A nanobody against a TRASH domain protein from Acidobacteriota

The target was a TRASH transcription regulator C-terminal prokaryotic domain-containing protein, or possibly one domain of it: MLPMLLTLAAVVAPAPAAKPATNTKCPVMGDKIDAKKSPKVVVRGQEYYICCNSCKAKLEKDPDKYLNKDGSPKNAK

The starting binder was a nanobody (VHH): QLQLVESGGGLVQAGGSMRLSCAASRNIDDYYMGWHRQAPGKQRELVAKIFDDGTRYADSVKGRFTISRDNTKNTVYLQMNSLKVEDTAVYYCAADAIESDDEYWGQGTQVTVSS

In silico complex, binder last:
Amino acid sequence: MLPMLLTLAAVVAPAPAAKPATNTKCPVMGDKIDAKKSPKVVVRGQEYYICCNSCKAKLEKDPDKYLNKDGSPKNAK
Amino acid sequence: QLQLVESGGGLVQAGGSMRLSCAASRNIDDYYMGWHRQAPGKQRELVAKIFDDGTRYADSVKGRFTISRDNTKNTVYLQMNSLKVEDTAVYYCAADAIESDDEYWGQGTQVTVSS
């Protein structure tokens, strides 16, 4: 019977799936979201609906300008 | 309290240009700043808004109007080019706080476009 060699491969776990978007306004410009059509972006494990690609880039580059520490948009009054 | 004072309105010929200014009494970084207008017998409508370097325009003014700001002066501008008679309205500066329900309005400035 051949001994089974246990090879320890370093497994890089995939990032956890992002939490689904729940915002009703674009976190950047405050435009109303159509959940069926609006694009999404993932920031720090949370999805957000956004109104356009320029808003995606802004939210990715400087999330603390638009988001509270708990990930809620500042404009979600 | 945030106070807003518009200036630059008046009479202009169709096809002409005009620049409106809105001076804020303090820092405007945390506000959606905007221009609205109300023509006689019509509802007030958003013309343009700005936050940081992001802008939005009403379809009726795209390509003709430009909103901008100078944060060192706490001032927002509306450059209006290729003016039409239907642009005649009272123009209001507004500030909508990003983190609260606070909303502030100027007194308005009349823009009259004559043919």

The site comprised the target's P27 to D31 loop, helical residues including K58, K65 and Y66, and a loop bearing K74, N75 and K77. The binder's CDR1 and CDR2 met the first loop, CDR2 also reached the helices, and CDR3 lay against the K74 loop. Residues are numbered sequentially along each chain, not by an antibody scheme. All structures and outcomes here are computed predictions, and real binding may differ.

The first variant carried R56K in CDR2, where the arginine had rested against target M29 and D31 and formed a salt bridge with D31. Predicted affinity rose, and the mutation was kept. The lysine retained the salt bridge and the M29 contact, while binder Y32 gained contact with target G30. A slimmer cation may have let the neighboring residues settle closer to the loop.

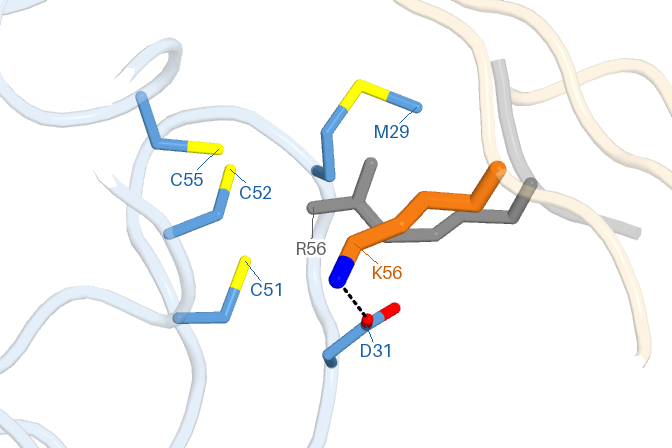
R56K near target M29 and D31, with the old side chain in gray, the new one in orange and target residues in blue. The close-ups each come from a single predicted structure, whose polar contacts are dashed; a bond that most other predictions lack is treated as absent in the text.

F51V shrank a CDR2 side chain that lay against target M29 and Y66. By the model, this variant was far less likely to bind than the best design so far. Valine reached only M29, binder Y32 lost its hydrogen bond to target V28, and binder I98 parted from target K74. The ring probably helped seat the wider interface.

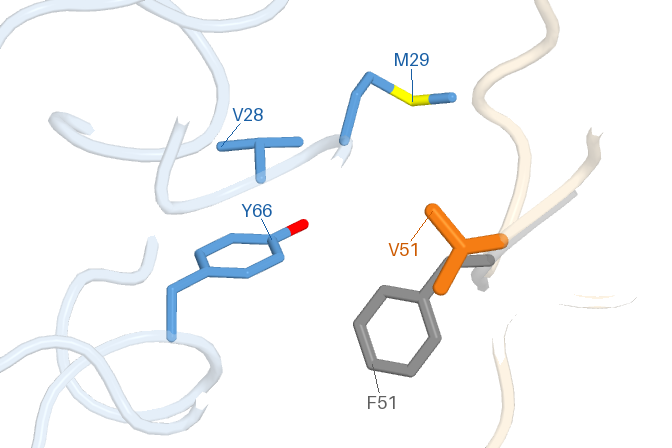
F51V beside target V28, M29 and Y66.

In CDR1, Y32N replaced a tyrosine that touched target M29 and G30 and hydrogen-bonded to N75 and the V28 backbone. The mutation was computed to be highly unfavorable. The binder could no longer be placed reliably, perhaps because asparagine is too short to link the two target loops.

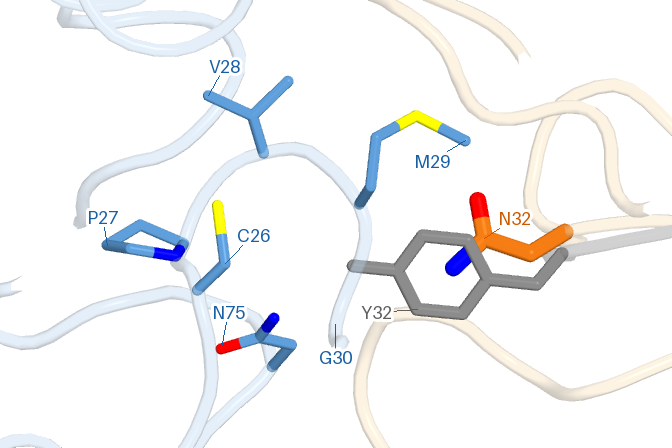
Y32N laid onto the earlier design's pose, with target V28, M29, G30 and N75.

D52S removed a CDR2 carboxylate that formed a salt bridge with target K65. Predicted affinity fell sharply, and no dependable binding mode emerged. With both K58 and K65 on this part of the target, a negative charge here probably helped orient the binder.

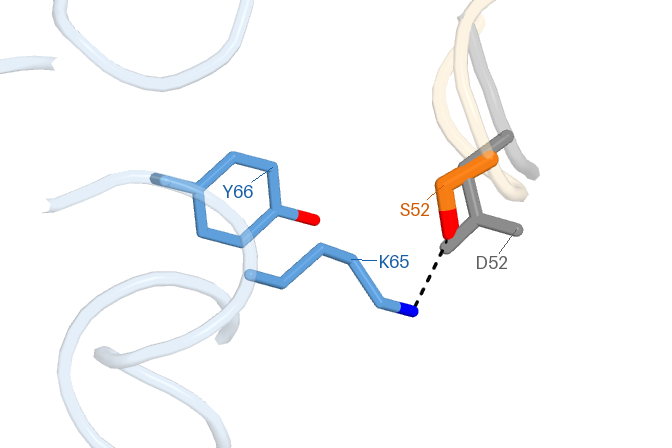
D52S with target K65 and Y66.

G54N added a side chain in CDR2, where glycine had only grazed target M29 and K58. The variant underperformed in silico. Asparagine contacted target V28, M29 and K58 and hydrogen-bonded to Y66, but binder Y32 lost its bond to V28, and binder F51 and I98 lost contact with M29 and K74, respectively. The local gains seem to have come at the expense of the existing fit.

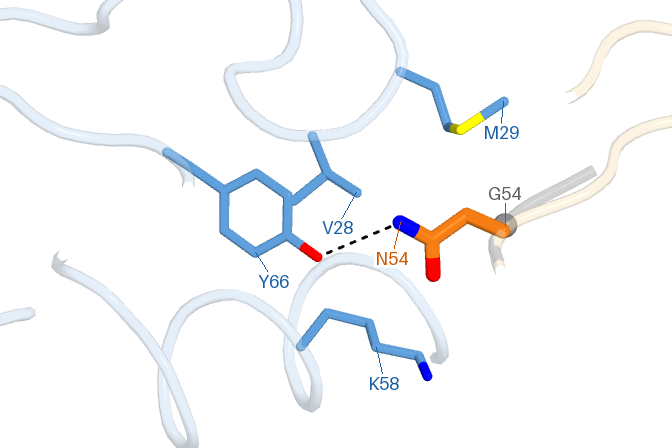
G54N among target V28, M29, K58 and Y66.

K49Y exchanged a CDR2 lysine that lay along target M29, hydrogen-bonded to its backbone and paired with D31. The model made binding much less likely and gave no convincing arrangement of the complex. Tyrosine lacks the ammonium group that can serve a backbone carbonyl and a carboxylate at once, which may explain the loss.

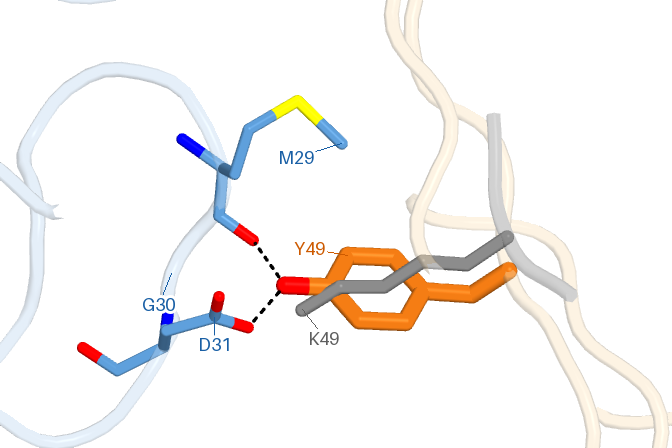
K49Y next to target M29, G30 and D31.

K49V put a small hydrophobic residue in place of the same lysine, facing target M29 and D31. It was computed to be strongly unfavorable, again leaving the binder's placement uncertain. Together, the two substitutions suggest that nonpolar contact could not replace the lysine's charge and reach.

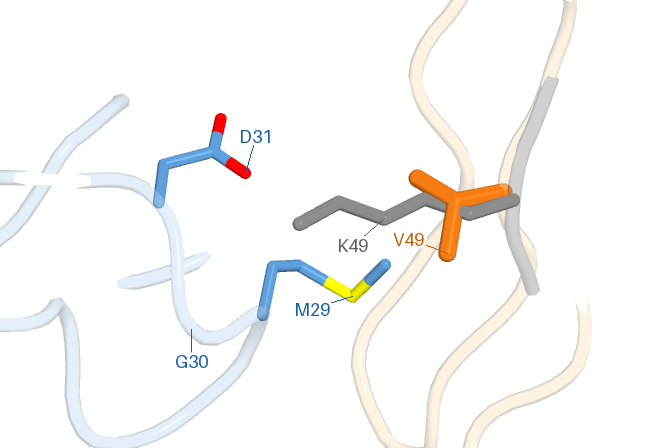
K49V laid onto the earlier design's pose, with target M29, G30 and D31.

E99R reversed the charge of a CDR3 residue that rested against target K74. Predicted affinity fell steeply. The arginine put a positive charge close to K74, binder I98 lost contact with that lysine, and binder Y32 lost its bond to target V28. Repulsion was the likely cause.

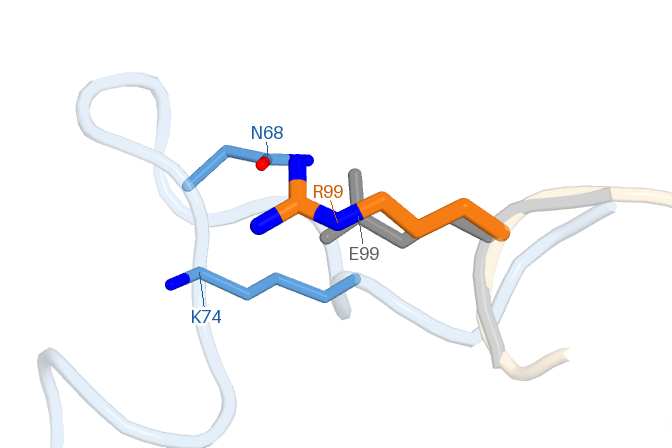
E99R near target N68 and K74.

T55Y enlarged a CDR2 residue that only brushed target M29. In silico, it underperformed by a wide margin. The tyrosine made no better contact with M29, and binder I98 came away from target K74. These small differences do not explain so large an effect.

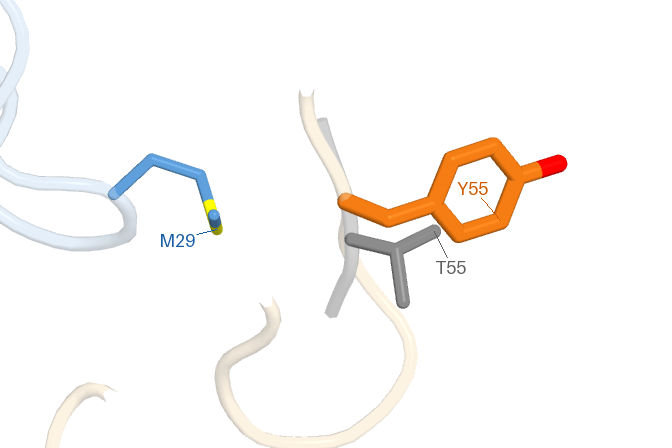
T55Y beside target M29.

G54S placed a small polar side chain at the binder glycine that skirted target M29 and K58. This variant was less likely to bind, by the model. The serine met M29 and no other contact was lost, so the cause is unclear, though partly burying an unpaired hydroxyl could carry a cost.

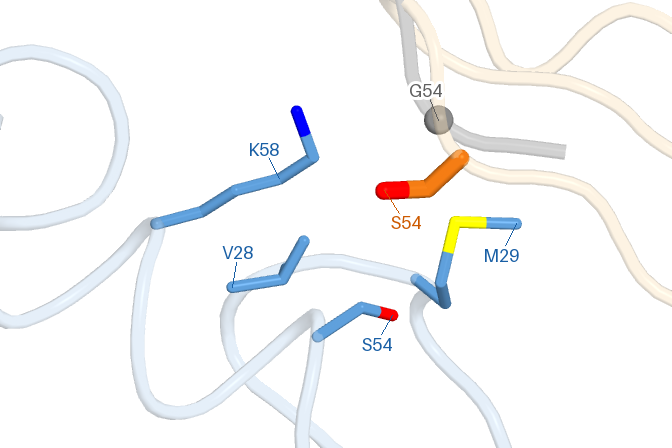
Binder G54S with target V28, M29, S54 and K58.

In CDR3, I98F substituted an aromatic ring for an isoleucine that touched target K74 and N75. It outperformed the best design so far in silico and was carried forward with R56K. Phenylalanine kept both contacts and also reached target Y66, although binder Y32 no longer touched G30. The larger ring probably helped by spanning the helix and the K74 loop.

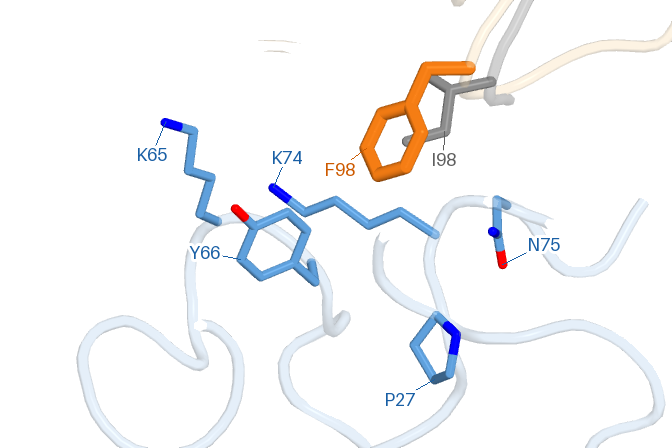
I98F among target Y66, K74 and N75.

On the R56K/I98F design, F51W enlarged the ring that contacted target M29 and Y66. The computed effect was very unfavorable. Tryptophan kept those contacts, added packing and a backbone hydrogen bond at target V28, and binder D52 gained a salt bridge to K58, while binder K56 lost contact with M29. The contacts do not account for the result, but the indole may have been too bulky to fit without strain.

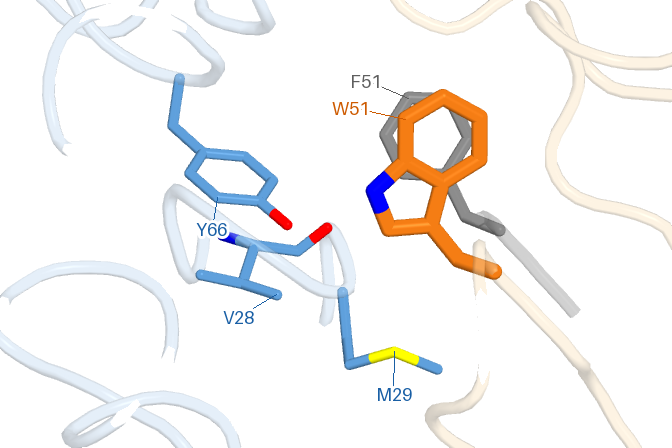
F51W with target V28, M29 and Y66.

Y32F removed just the hydroxyl from the binder tyrosine that lay on target M29 and bonded to N75 and the V28 backbone. Predicted affinity fell a long way. The ring still touched M29, but both hydrogen bonds were gone and binder F51 lost contact with target Y66. Taken with Y32N, this suggests a need for a hydroxyl held at the full length of a tyrosine.

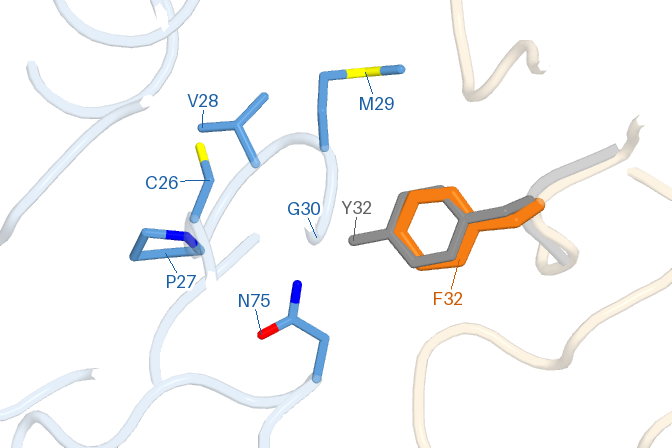
Y32F near target V28, M29, G30 and N75.

F51H introduced a smaller, more polar ring where phenylalanine met target M29 and Y66. The variant underperformed heavily in silico. Histidine only skimmed V28 and M29, and binder F98 lost Y66. New contacts from binder Y32 to target G30, and from binder D96 and A97 to target K77, evidently did not compensate. The replacements at this position all point to a preference for the size and nonpolar character of phenylalanine.

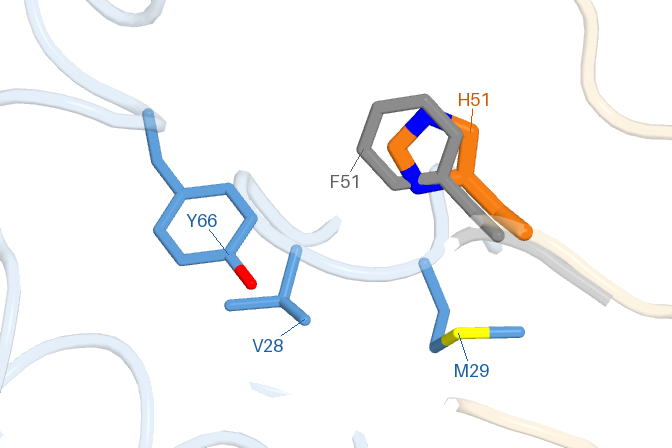
F51H beside target V28, M29 and Y66.

S100T added a methyl group to a CDR3 serine that had no consistent target contact in the best design so far. Predicted affinity was essentially unchanged, and serine was retained. The threonine made only glancing contact with target K77, as might be expected at the edge of the interface.

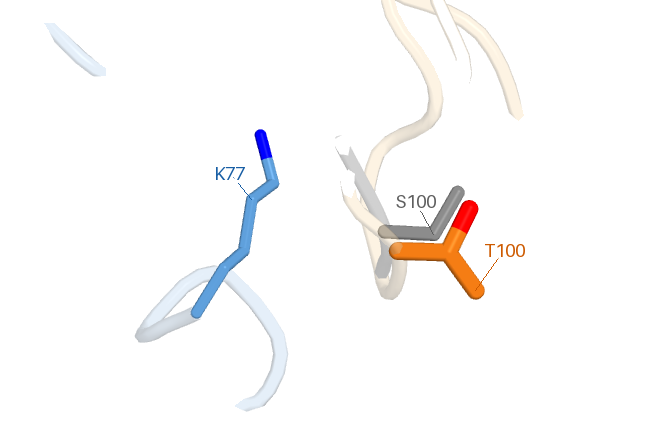
S100T near target K77.

G54L brought a branched hydrophobic side chain to the binder glycine that scarcely reached target M29 and K58. It was computed to be favorable and joined R56K/I98F. Leucine nestled against target M29, S54, C55 and K58. Binder D52 gained a salt bridge to K58 and binder K56 packed against D31, while binder F51 lost Y66. Leucine probably suited the methionine, cysteine and lysine methylenes here better than polar asparagine or serine had.

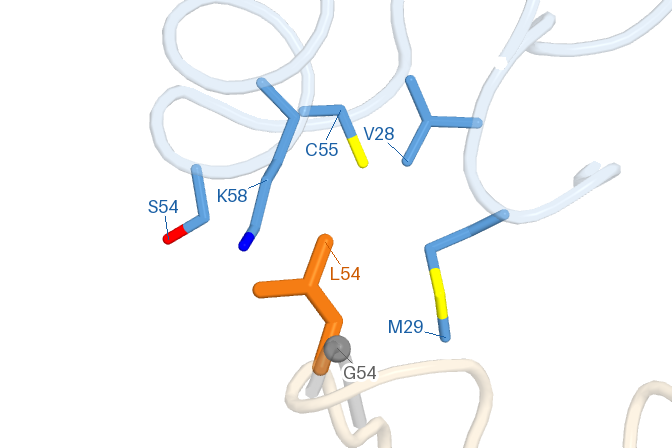
Binder G54L among target M29, S54, C55 and K58.

L54Y swapped that leucine, with its contacts to target M29, S54, C55 and K58, for a longer aromatic residue. By the model, binding became far less likely. Tyrosine hydrogen-bonded to the target S54 backbone and kept the other contacts except C55. A rigid ring with a polar tip may have filled this patch less well than leucine.

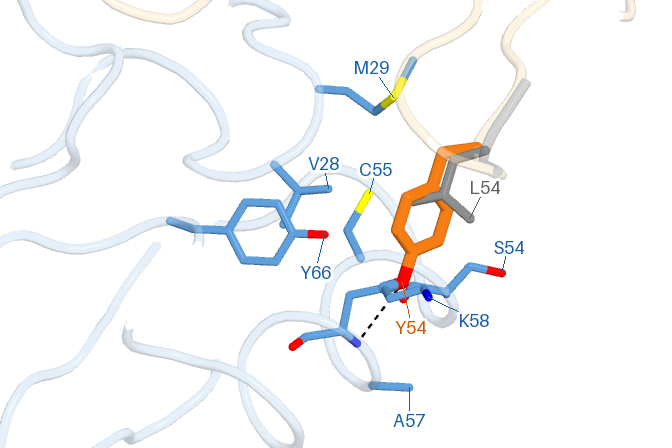
Binder L54Y with target M29, S54, C55 and K58.

The best design overall was R56K/I98F/G54L, which had a confidently modelled interface and far outperformed the starting nanobody in silico: QLQLVESGGGLVQAGGSMRLSCAASRNIDDYYMGWHRQAPGKQRELVAKIFDDLTKYADSVKGRFTISRDNTKNTVYLQMNSLKVEDTAVYYCAADAFESDDEYWGQGTQVTVSS

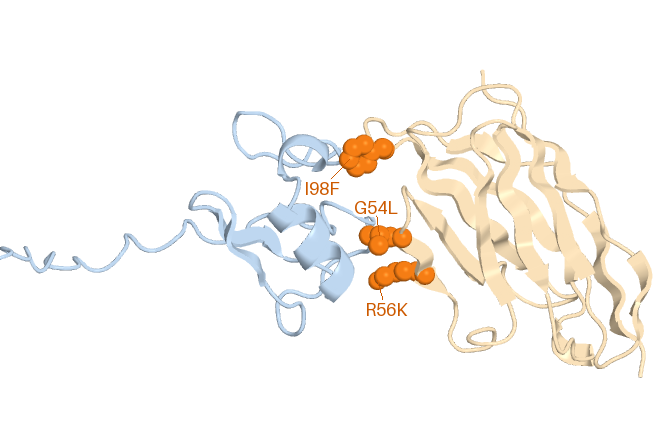
The final complex, with the target in pale blue, the binder in pale orange and the side chains changed by R56K/I98F/G54L as orange spheres.

The predictions favor a binder that surrounds target M29 and holds its loop with well-placed polar groups. On the binder, that means tyrosine at 32 to link the target's V28 backbone to N75, and lysines at 49 and 56 to pair with target D31. Facing the target's lysines, they favor acidic residues: binder D52 near K58 and K65, and binder E99 near K74. Binder D53 also paired with K58 but was never varied.

The predictions also favor hydrophobic side chains of matched size, with leucine at binder position 54 against target M29 and C55, and phenylalanine at 98 against target Y66, K74 and N75. Binder F51 was preferred to every replacement tried, although those comparisons preceded G54L and it was not among the final design's main contacts. The changes to avoid, by the model, are removing the Y32 hydroxyl, neutralizing binder position 49 or 52, placing a positive charge at 99, and putting polar residues at 54 or larger rings at 51, 54 or 55. An extra hydrogen bond was a poor guide on its own, since G54N, F51W and L54Y each added one and each lowered predicted affinity.